The target was the SPOR domain-containing protein of Kingella kingae.

Target sequence: MKKFALGLLVLAMSQVTLAANSTTATHQVRVQMGAYQNQAGAQQQVASAALLGVRAQIQQITTAQGVVMYRVRSEPMTRAQAETAIKRLQQEKIEAFITNQ

Starting nanobody (VHH), numbered sequentially along the chain: AVQLQASGGGFVQPGGSLRLSCAASGFTFSSYAMGWFRQAPGKEREFVSAIGRSDDNTYYADSVKGRFTISRDNSKNTVYLQMNSLRAEDTATYYCARSKPSHIIYWDNPDEYWVWGQGTQVTVSS

Structure prediction before any mutation:
């Protein structure tokens, strides 16, 4: 009988944790497309992204200097999806970048 | 010649503030994203913050978010880093950097920045 099933159990017995899945399954990114001082500008960018197949959300943030901003970020996606989305956005001259946050 | 000159570093107590400036020359400043990186002795260079070309599109390392503010003044060809609530772990040489000529995707990746300043020292100590 082949020992492949026992080989898996040997790996489980040899200091390799079977539950070492804590961080690798959550490798998602977002595409950030700007920050605006008013909601109308942010809403317009969300609409522009939607026309290019990119779903985005507005997050209200406060800068270190106390300024309220409306930041436009995509929903979470894979890194490959984010790279494809950025190519579409850049063709339409929308500045965008990948963020893990 | 393309140059970046960082200034504004110094000695400050924990909780204090400093404002770094990076004066740019020899290129069309408004056409490039700009970044700040730092390196403490014995450590690798780490990303601090970046700012886009035409908008106040900004990105911050988690360790400085809420304390530091990047800004730019295209009329003065200068990028700034306002550093508030400074901590001992912020002690480093701070470098400003200009992006490559094409669009960049990974704003926290130093390989996307092709021109570097000589740096300015920030020391936070009680």
């Amino acid at each position: 009988m082949k020992k492949f099933a026992l080989g898996l159990l040997v790996l489980a017995m040899s200091q390799v944790t079977l539950a070492a899945n804590s961080t690798t399954a959550t490798h998602q990114v977002r595409v950030q497309m700007g920050a605006y001082q008013n909601q109308a500008g942010a809403q317009q960018q969300v609409a522009s992204a939607a026309l290019l197949g990119v779903r985005a959300q507005i997050q209200q943030i406060t800068t270190a200097q106390g300024v309220v901003m409306y930041r436009v970020r995509s929903e979470p996606m894979t890194r490959a999806q984010a790279e494809t989305a950025i190519k579409r956005l850049q063709q339409e001259k929308i500045e965008a970048f990948i963020t893990n946050q | 010649a393309v140059q970046l000159q960082a200034s504004g570093g110094g000695f400050v107590q924990p909780g204090g503030s400093l404002r770094l400036s990076c004066a740019a020359s020899g290129f069309t400043f408004s056409s490039y994203a700009m970044g700040w990186f730092r390196q403490a002795p014995g450590k690798e260079r780490e990303f601090v913050s970046a700012i886009g070309r035409s908008d106040d599109n900004t990105y911050y390392a988690d360790s400085v978010k809420g304390r530091f503010t990047i800004s730019r003044d295209n009329s003065k060809n200068t990028v700034y880093l306002q550093m508030n609530s400074l901590r001992a772990e912020d002690t480093a040489t701070y470098y400003c950097a200009r992006s490559k000529p094409s669009h960049i995707i990974y704003w926290d990746n130093p390989d996307e920045y092709w021109v570097w300043g000589q740096g300015t020292q920030v020391t936070v100590s009680s």

All structures and binding outcomes here were predicted and scored by a computer model, not measured.

## Design 1: p.Tyr106Phe

With p.Tyr106Phe in the binder's CDR3, computed binding went down, and the starting design remained the incumbent. The tyrosine had rested against target Arg79 and Ile98 and hydrogen-bonded to target Glu83. Phenylalanine lacks the hydroxyl for that bond, a plausible cause, although the variant could not be placed reliably.

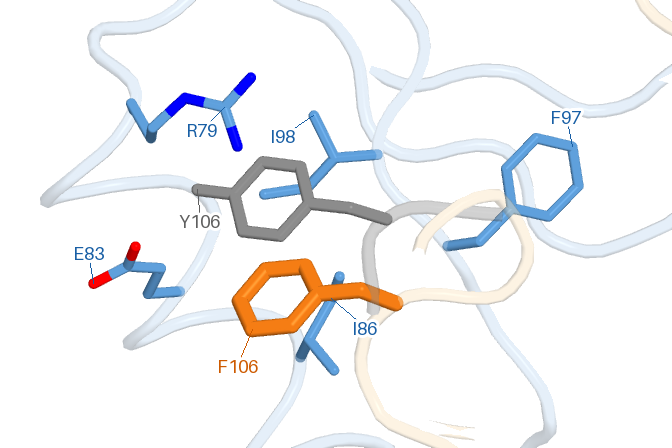
Binder p.Tyr106Phe, with the old side chain gray, the new one orange, and target residues including Arg79, Glu83 and Ile98 blue. These views use one predicted model apiece and draw its polar contacts as dashes; only those that persist from model to model count as bonds in the text.

## Design 2: p.Asn57Phe

The CDR2 substitution p.Asn57Phe was inferior by the score and was dropped. The asparagine had hydrogen-bonded to target Gln32 and the Gly34 backbone while lying against target Gly34 and Phe97. No dependable pose emerged, but a phenyl ring cannot replace an amide's hydrogen bonds.

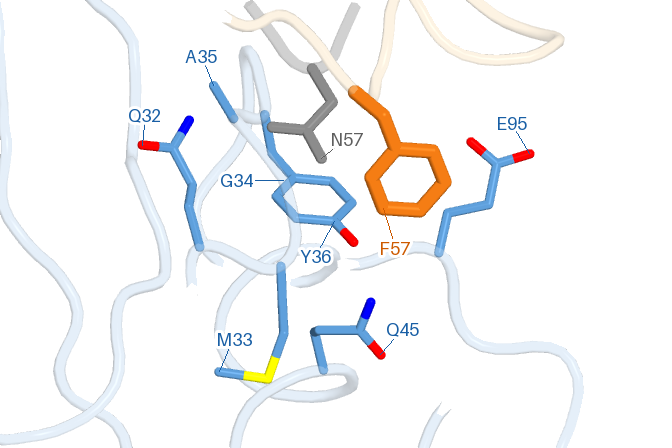
Binder p.Asn57Phe beside target Gln32, Met33 and Gly34.

## Design 3: p.His103Phe and p.Ile105Met

Together, p.His103Phe and p.Ile105Met in CDR3 raised computed binding, and this design became the incumbent. Binder Phe103 kept the histidine's contact with target Gln90 and also reached Lys93 and Glu95. Binder Met105 retained contact with target Ile86 and Ile98, including the backbone hydrogen bond to Ile98, and added target Glu83 and Lys87.

Elsewhere, binder Arg53 traded its salt bridge with target Glu95 for packing, and binder Tyr59 lost its hydrogen bond to target Thr99. Binder Ile104 gained a backbone hydrogen bond to target Gln90, and binder Tyr106 settled against target Glu83. Broader coverage of the target helix may have helped, but neither substitution could be credited alone.

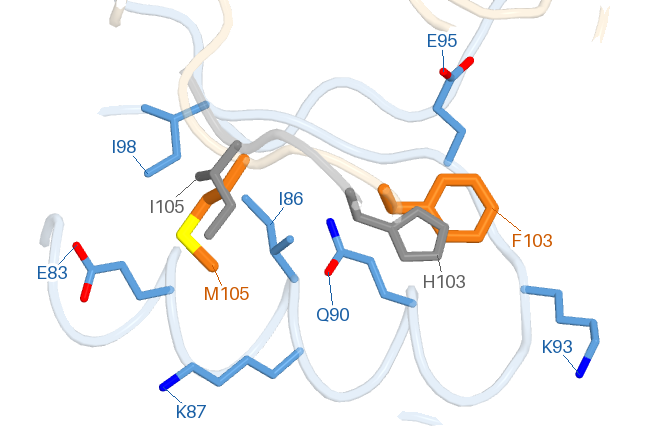
Binder p.His103Phe and p.Ile105Met with target Ile86, Gln90, Lys93 and Ile98.

## Design 4: p.Met105Ala and p.Trp107Ser

The CDR3 pair p.Met105Ala and p.Trp107Ser was expected to hurt greatly, and neither was kept. Binder Met105 had lain between the target helix and Ile98, and binder Trp107 against target Glu95 and Phe97. Both side chains shrank at once and the pose was uncertain, so the loss could not be apportioned.

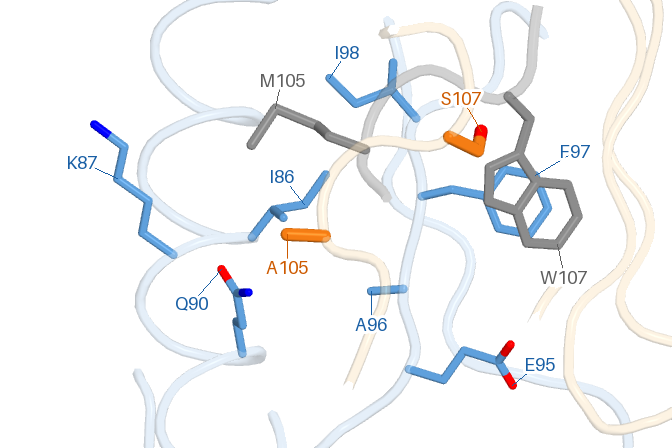
Binder p.Met105Ala and p.Trp107Ser near target Ile86, Glu95, Phe97 and Ile98.

## Design 5: p.Phe103Ala

Computed binding was essentially unchanged by p.Phe103Ala in CDR3, so the incumbent kept its phenylalanine. Alanine still touched target Gln90 but no longer reached Lys93 or Glu95, while binder Arg53 recovered its salt bridge with target Glu95. Either the ring's extra contacts mattered little or the salt bridge offset their loss.

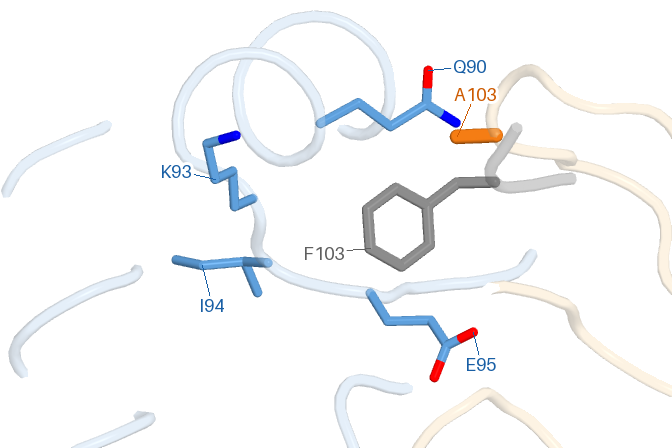
Binder p.Phe103Ala with target Gln90, Lys93 and Glu95.

## Design 6: p.Asn57Asp

A design carrying p.Asn57Asp in CDR2 was expected to be a much weaker binder and was set aside. In the incumbent, the asparagine hydrogen-bonded to target Gln32 and touched Gly34 and Phe97; the variant had no trustworthy placement. Aspartate is similar in shape, which suggested that its negative charge or its lack of a hydrogen-bond donor was responsible.

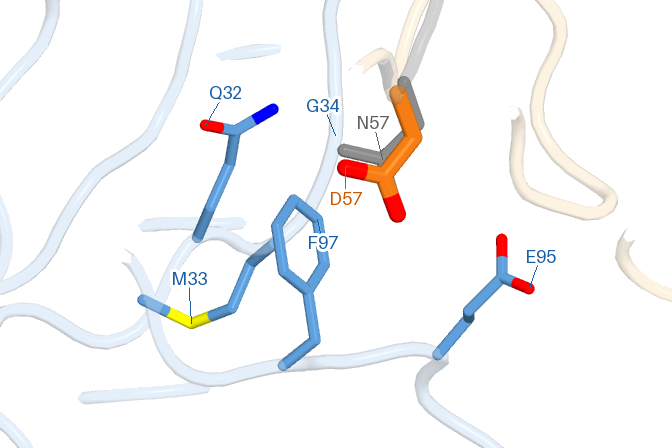
Binder p.Asn57Asp, laid onto the earlier design's pose, near target Gln32, Gly34 and Phe97.

## Design 7: p.Asn57Tyr

At the same position, p.Asn57Tyr lowered computed binding and was not retained. Tyrosine touched target Met33, Gly34 and Glu95 and hydrogen-bonded to Gln45, giving up target Gln32 and Phe97. Backbone hydrogen bonds from binder Thr58 to target Gln32 and from binder Ile104 to target Gln90 disappeared, as did the packing of binder Arg53 against target Glu95. Accommodating the ring apparently disturbed the wider interface.

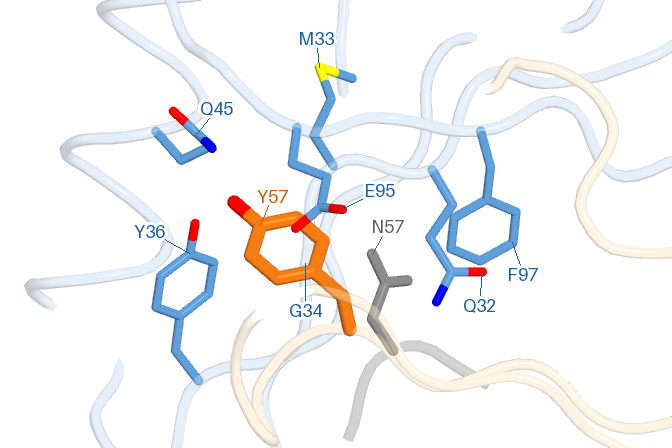
Binder p.Asn57Tyr among target Gln32, Met33, Gly34, Gln45 and Glu95.

## Design 8: p.Asn57Thr and p.Trp107Leu

Combining p.Asn57Thr in CDR2 with p.Trp107Leu in CDR3 gave a design inferior by the score, and the incumbent stood. Both new residues still touched target Phe97. However, threonine lost the hydrogen bond to target Gln32 and the contact with Gly34, leucine lost target Glu95, and binder Ile104 lost its backbone bond to target Gln90. Either substitution could have been responsible.

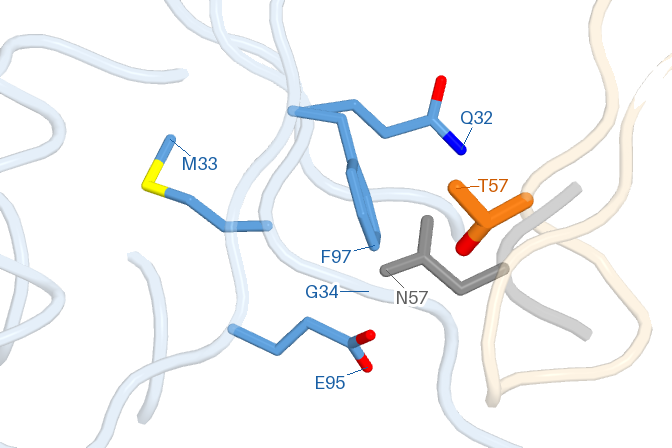
Binder p.Asn57Thr beside target Gln32, Gly34 and Phe97.

## Design 9: p.Tyr106Asn

After p.Tyr106Asn in CDR3, computed binding went down sharply, and the tyrosine stayed. Its side chain had lain against target Arg79, Glu83 and Ile98 and hydrogen-bonded to Glu83. The new contacts could not be established, but asparagine was probably too short to supply either the packing or the bond.

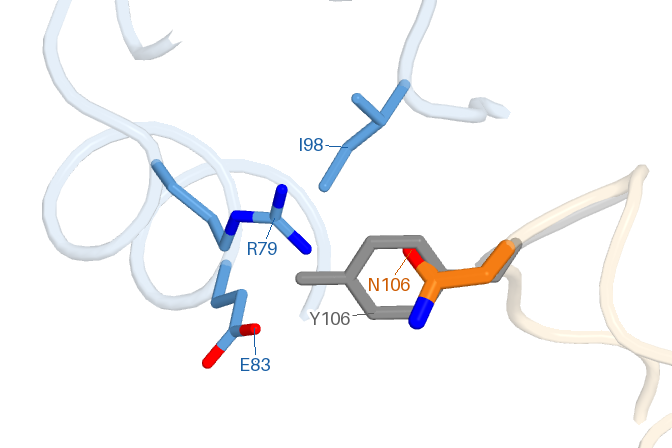
Binder p.Tyr106Asn, overlaid on the earlier design's pose, with target Arg79, Glu83 and Ile98.

## Design 10: p.Met105Gly

The CDR3 substitution p.Met105Gly was far inferior by the score and was discarded. Methionine had contacted target Glu83, Ile86, Lys87 and Ile98, with its backbone bonded to that of Ile98. The glycine variant found no convincing pose. Removing the side chain entirely, beta carbon included, may have left this segment too flexible to hold the backbone pairing.

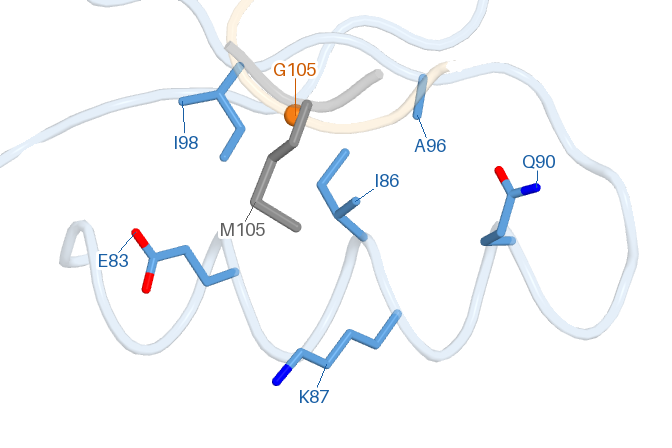
Binder p.Met105Gly near target Glu83, Ile86, Lys87 and Ile98.

## Design 11: p.Trp107Ser

On its own, p.Trp107Ser in CDR3 was expected to give a much weaker binder, and it was not adopted. No reliable pose was obtained, but a small polar serine presumably could not replace the broad indole surface against target Glu95 and Phe97. This substitution was therefore sufficient for a large loss like that of design 4.

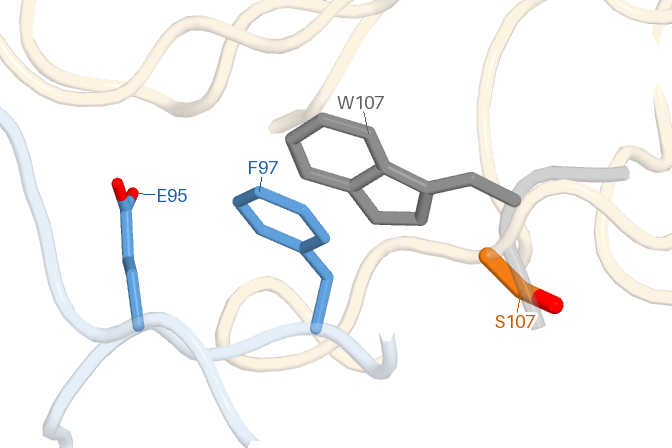
Binder p.Trp107Ser beside target Glu95 and Phe97.

## Design 12: p.Asp56Ser and p.Tyr106Arg

Pairing p.Asp56Ser in CDR2 with p.Tyr106Arg in CDR3 sent computed binding far down, leaving the incumbent in place. Binder Asp56 had touched target Ala35 and Met69, while binder Tyr106 had met target Arg79, Glu83 and Ile98. A new positive charge near target Arg79 may have been unfavorable, but the pose was unresolved and the two effects could not be separated.

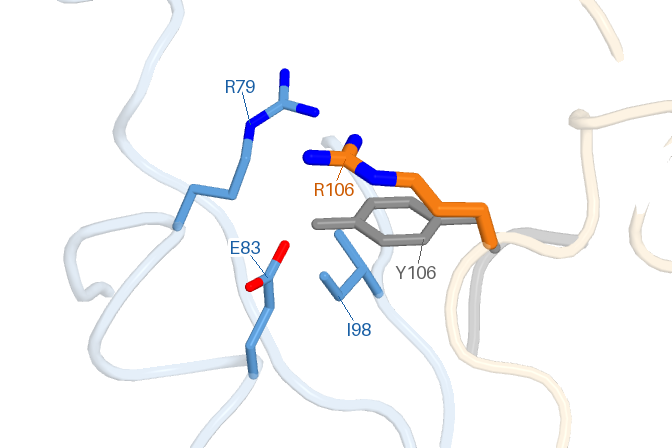
Binder p.Tyr106Arg, placed on the earlier design's pose, with target Arg79, Glu83 and Ile98.

## Design 13: p.Tyr106Trp

In CDR3, p.Tyr106Trp was expected to hurt and was not carried forward. Tryptophan preserved the contacts with target Arg79 and Ile98 but neither touched nor hydrogen-bonded to target Glu83. As with phenylalanine, an aromatic ring without tyrosine's hydroxyl seemed to do only part of the job.

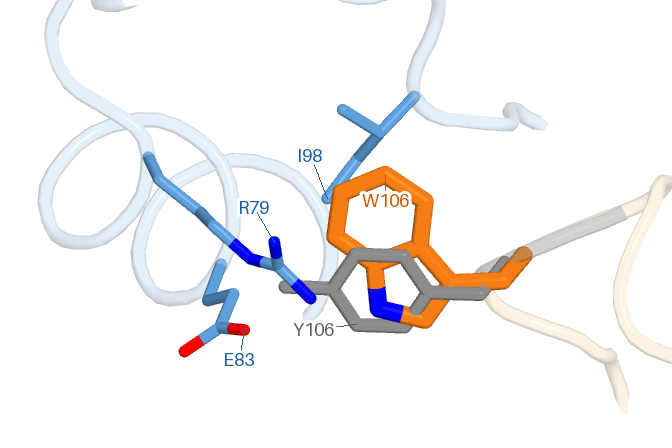
Binder p.Tyr106Trp with target Arg79, Glu83 and Ile98.

## Design 14: p.Asn57Ser and p.Met105Arg

The design with p.Asn57Ser in CDR2 and p.Met105Arg in CDR3 was far inferior by the score and was dropped. Its placement was uncertain. Serine may have been too short to reach target Gln32, and arginine may have brought charge too close to the target's nonpolar Ile86 and Ile98, but neither was tested alone.

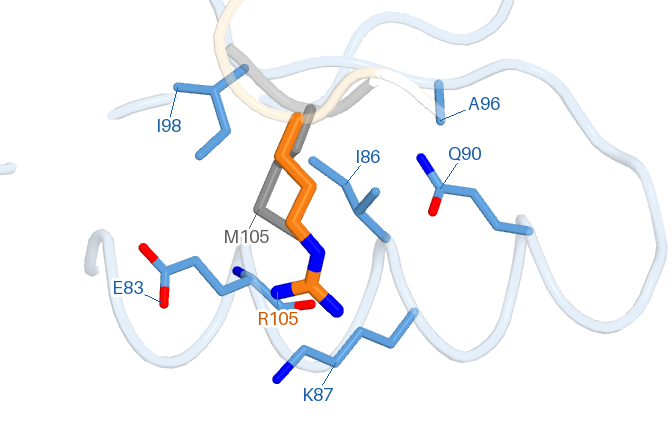
Binder p.Met105Arg, laid onto the earlier design's pose, near target Ile86, Lys87 and Ile98.

## Design 15: p.Gly52Leu and p.Asn57Trp

With p.Gly52Leu and p.Asn57Trp, both in CDR2, computed binding fell steeply, and the incumbent was unchanged. Binder Gly52 had only grazed target Glu95, whereas binder Asn57 had engaged target Gln32, Gly34 and Phe97. Two bulky side chains may have crowded the loop, although no credible pose was available to confirm this.

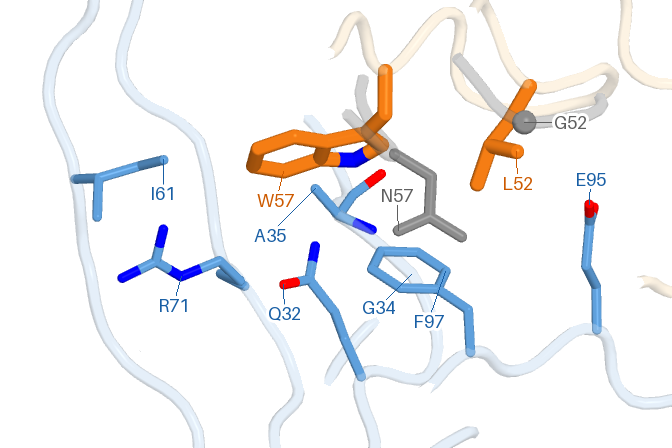
Binder p.Gly52Leu and p.Asn57Trp with target Gln32, Gly34, Glu95 and Phe97.

## Design 16: p.Tyr59Ile

The CDR2 substitution p.Tyr59Ile was superior by the score and joined Phe103 and Met105 in the new incumbent. Tyrosine had rested on target Phe97 and Thr99, whereas isoleucine touched target Phe97 and Gln101. Binder Arg53 also regained its salt bridge with target Glu95. A compact hydrophobic side chain may have fitted this strand better, though the salt bridge could have contributed.

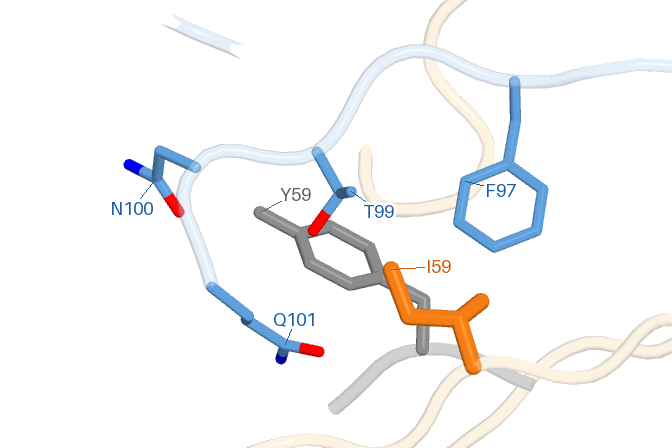
Binder p.Tyr59Ile beside target Phe97, Thr99 and Gln101.

## Design 17: p.Ile104Arg

Introducing p.Ile104Arg in CDR3 was expected to hurt severely, so the isoleucine was kept. It had made only glancing contact with target Gln90 and Ala96, and the variant could not be positioned with confidence. The contacts did not explain so large a loss; an effect on loop shape was one possibility.

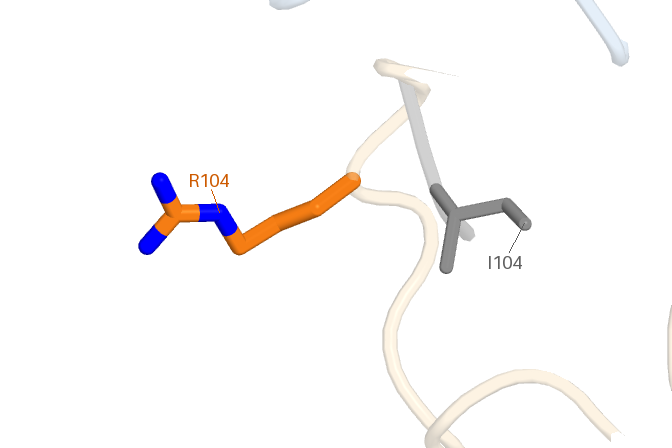
Close-up of binder p.Ile104Arg, with no target residue near enough to be drawn.

## Design 18: p.Ala33Gly

In the binder's CDR1, p.Ala33Gly left computed binding about level and was not taken up. Alanine had just brushed target Glu95, and glycine made no consistent target contact. The methyl group appeared to contribute little.

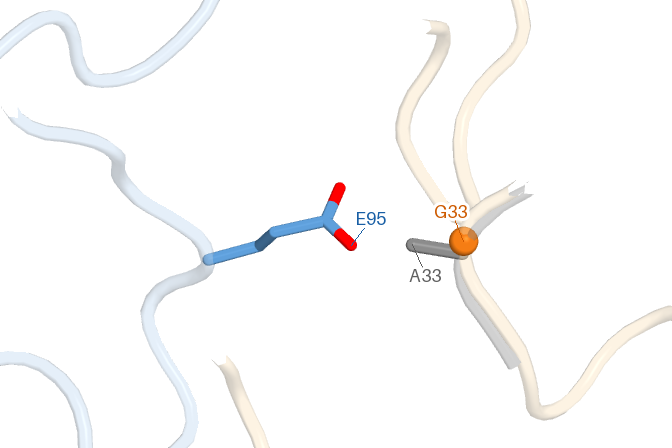
Binder p.Ala33Gly with target Glu95.

## Design 19: p.Met105Ala

With p.Met105Ala alone in CDR3, the design was expected to be a stronger binder and replaced the incumbent. Alanine gave up target Glu83 and Lys87 but kept its contacts with target Ile86 and Ile98 and the backbone hydrogen bond to Ile98. The contacts alone did not explain the gain. Set against the glycine result, it suggested that a methyl group supplied enough packing and backbone restraint without the cost of ordering a long side chain.

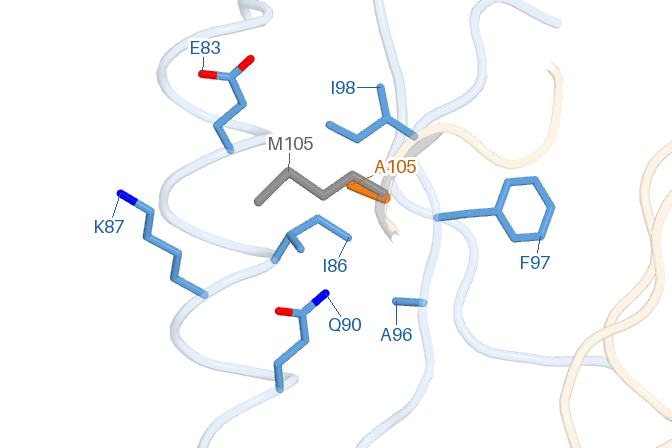
Binder p.Met105Ala among target Glu83, Ile86, Lys87 and Ile98.

## The resulting nanobody

Design 19 was the best overall and far superior to the start by the score, although its predicted interface was only moderately confident. Relative to the start, it carried p.Tyr59Ile, p.His103Phe and p.Ile105Ala.

Final sequence: AVQLQASGGGFVQPGGSLRLSCAASGFTFSSYAMGWFRQAPGKEREFVSAIGRSDDNTIYADSVKGRFTISRDNSKNTVYLQMNSLRAEDTATYYCARSKPSFIAYWDNPDEYWVWGQGTQVTVSS

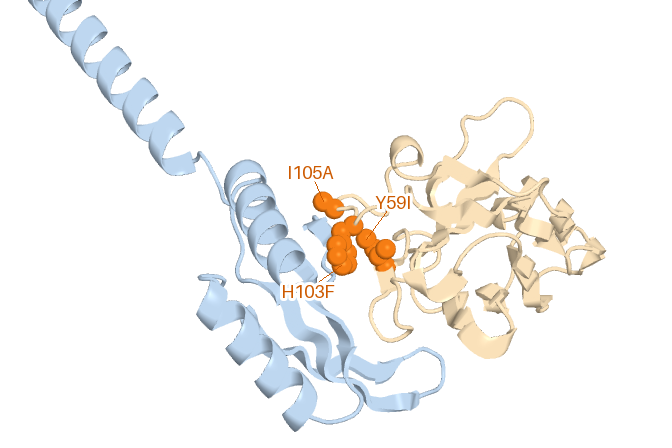
The whole final complex, with the target pale blue, the binder pale orange, and side chains that differ from the start as orange spheres.

## What the predictions favored

In CDR3, the predictions favored a backbone hydrogen bond between binder position 105 and target Ile98, followed by two aromatic residues. Alanine was preferred at 105, methionine and isoleucine also made the bond, and glycine was strongly disfavored. Binder position 106 called for tyrosine, with its ring against target Ile98 and a hydrogen bond to Glu83. Position 107 called for tryptophan across target Glu95 and Phe97.

In CDR2, they favored the small neutral amide of binder Asn57, bonded to target Gln32 and tucked against Gly34 and Phe97. Isoleucine was preferred to tyrosine at binder position 59, also against target Phe97. Binder Arg53 paired with target Glu95, and the backbones of binder Asp56 and Thr58 bonded to target Ala35 and Gln32, respectively, although none of these three positions was varied alone.

Binder positions 33 and 103 tolerated smaller residues. The substitutions to avoid, by these predictions, were aspartate or an aromatic ring at 57, arginine at 104, glycine at 105, any of the tested replacements for Tyr106, and a small polar residue in place of Trp107.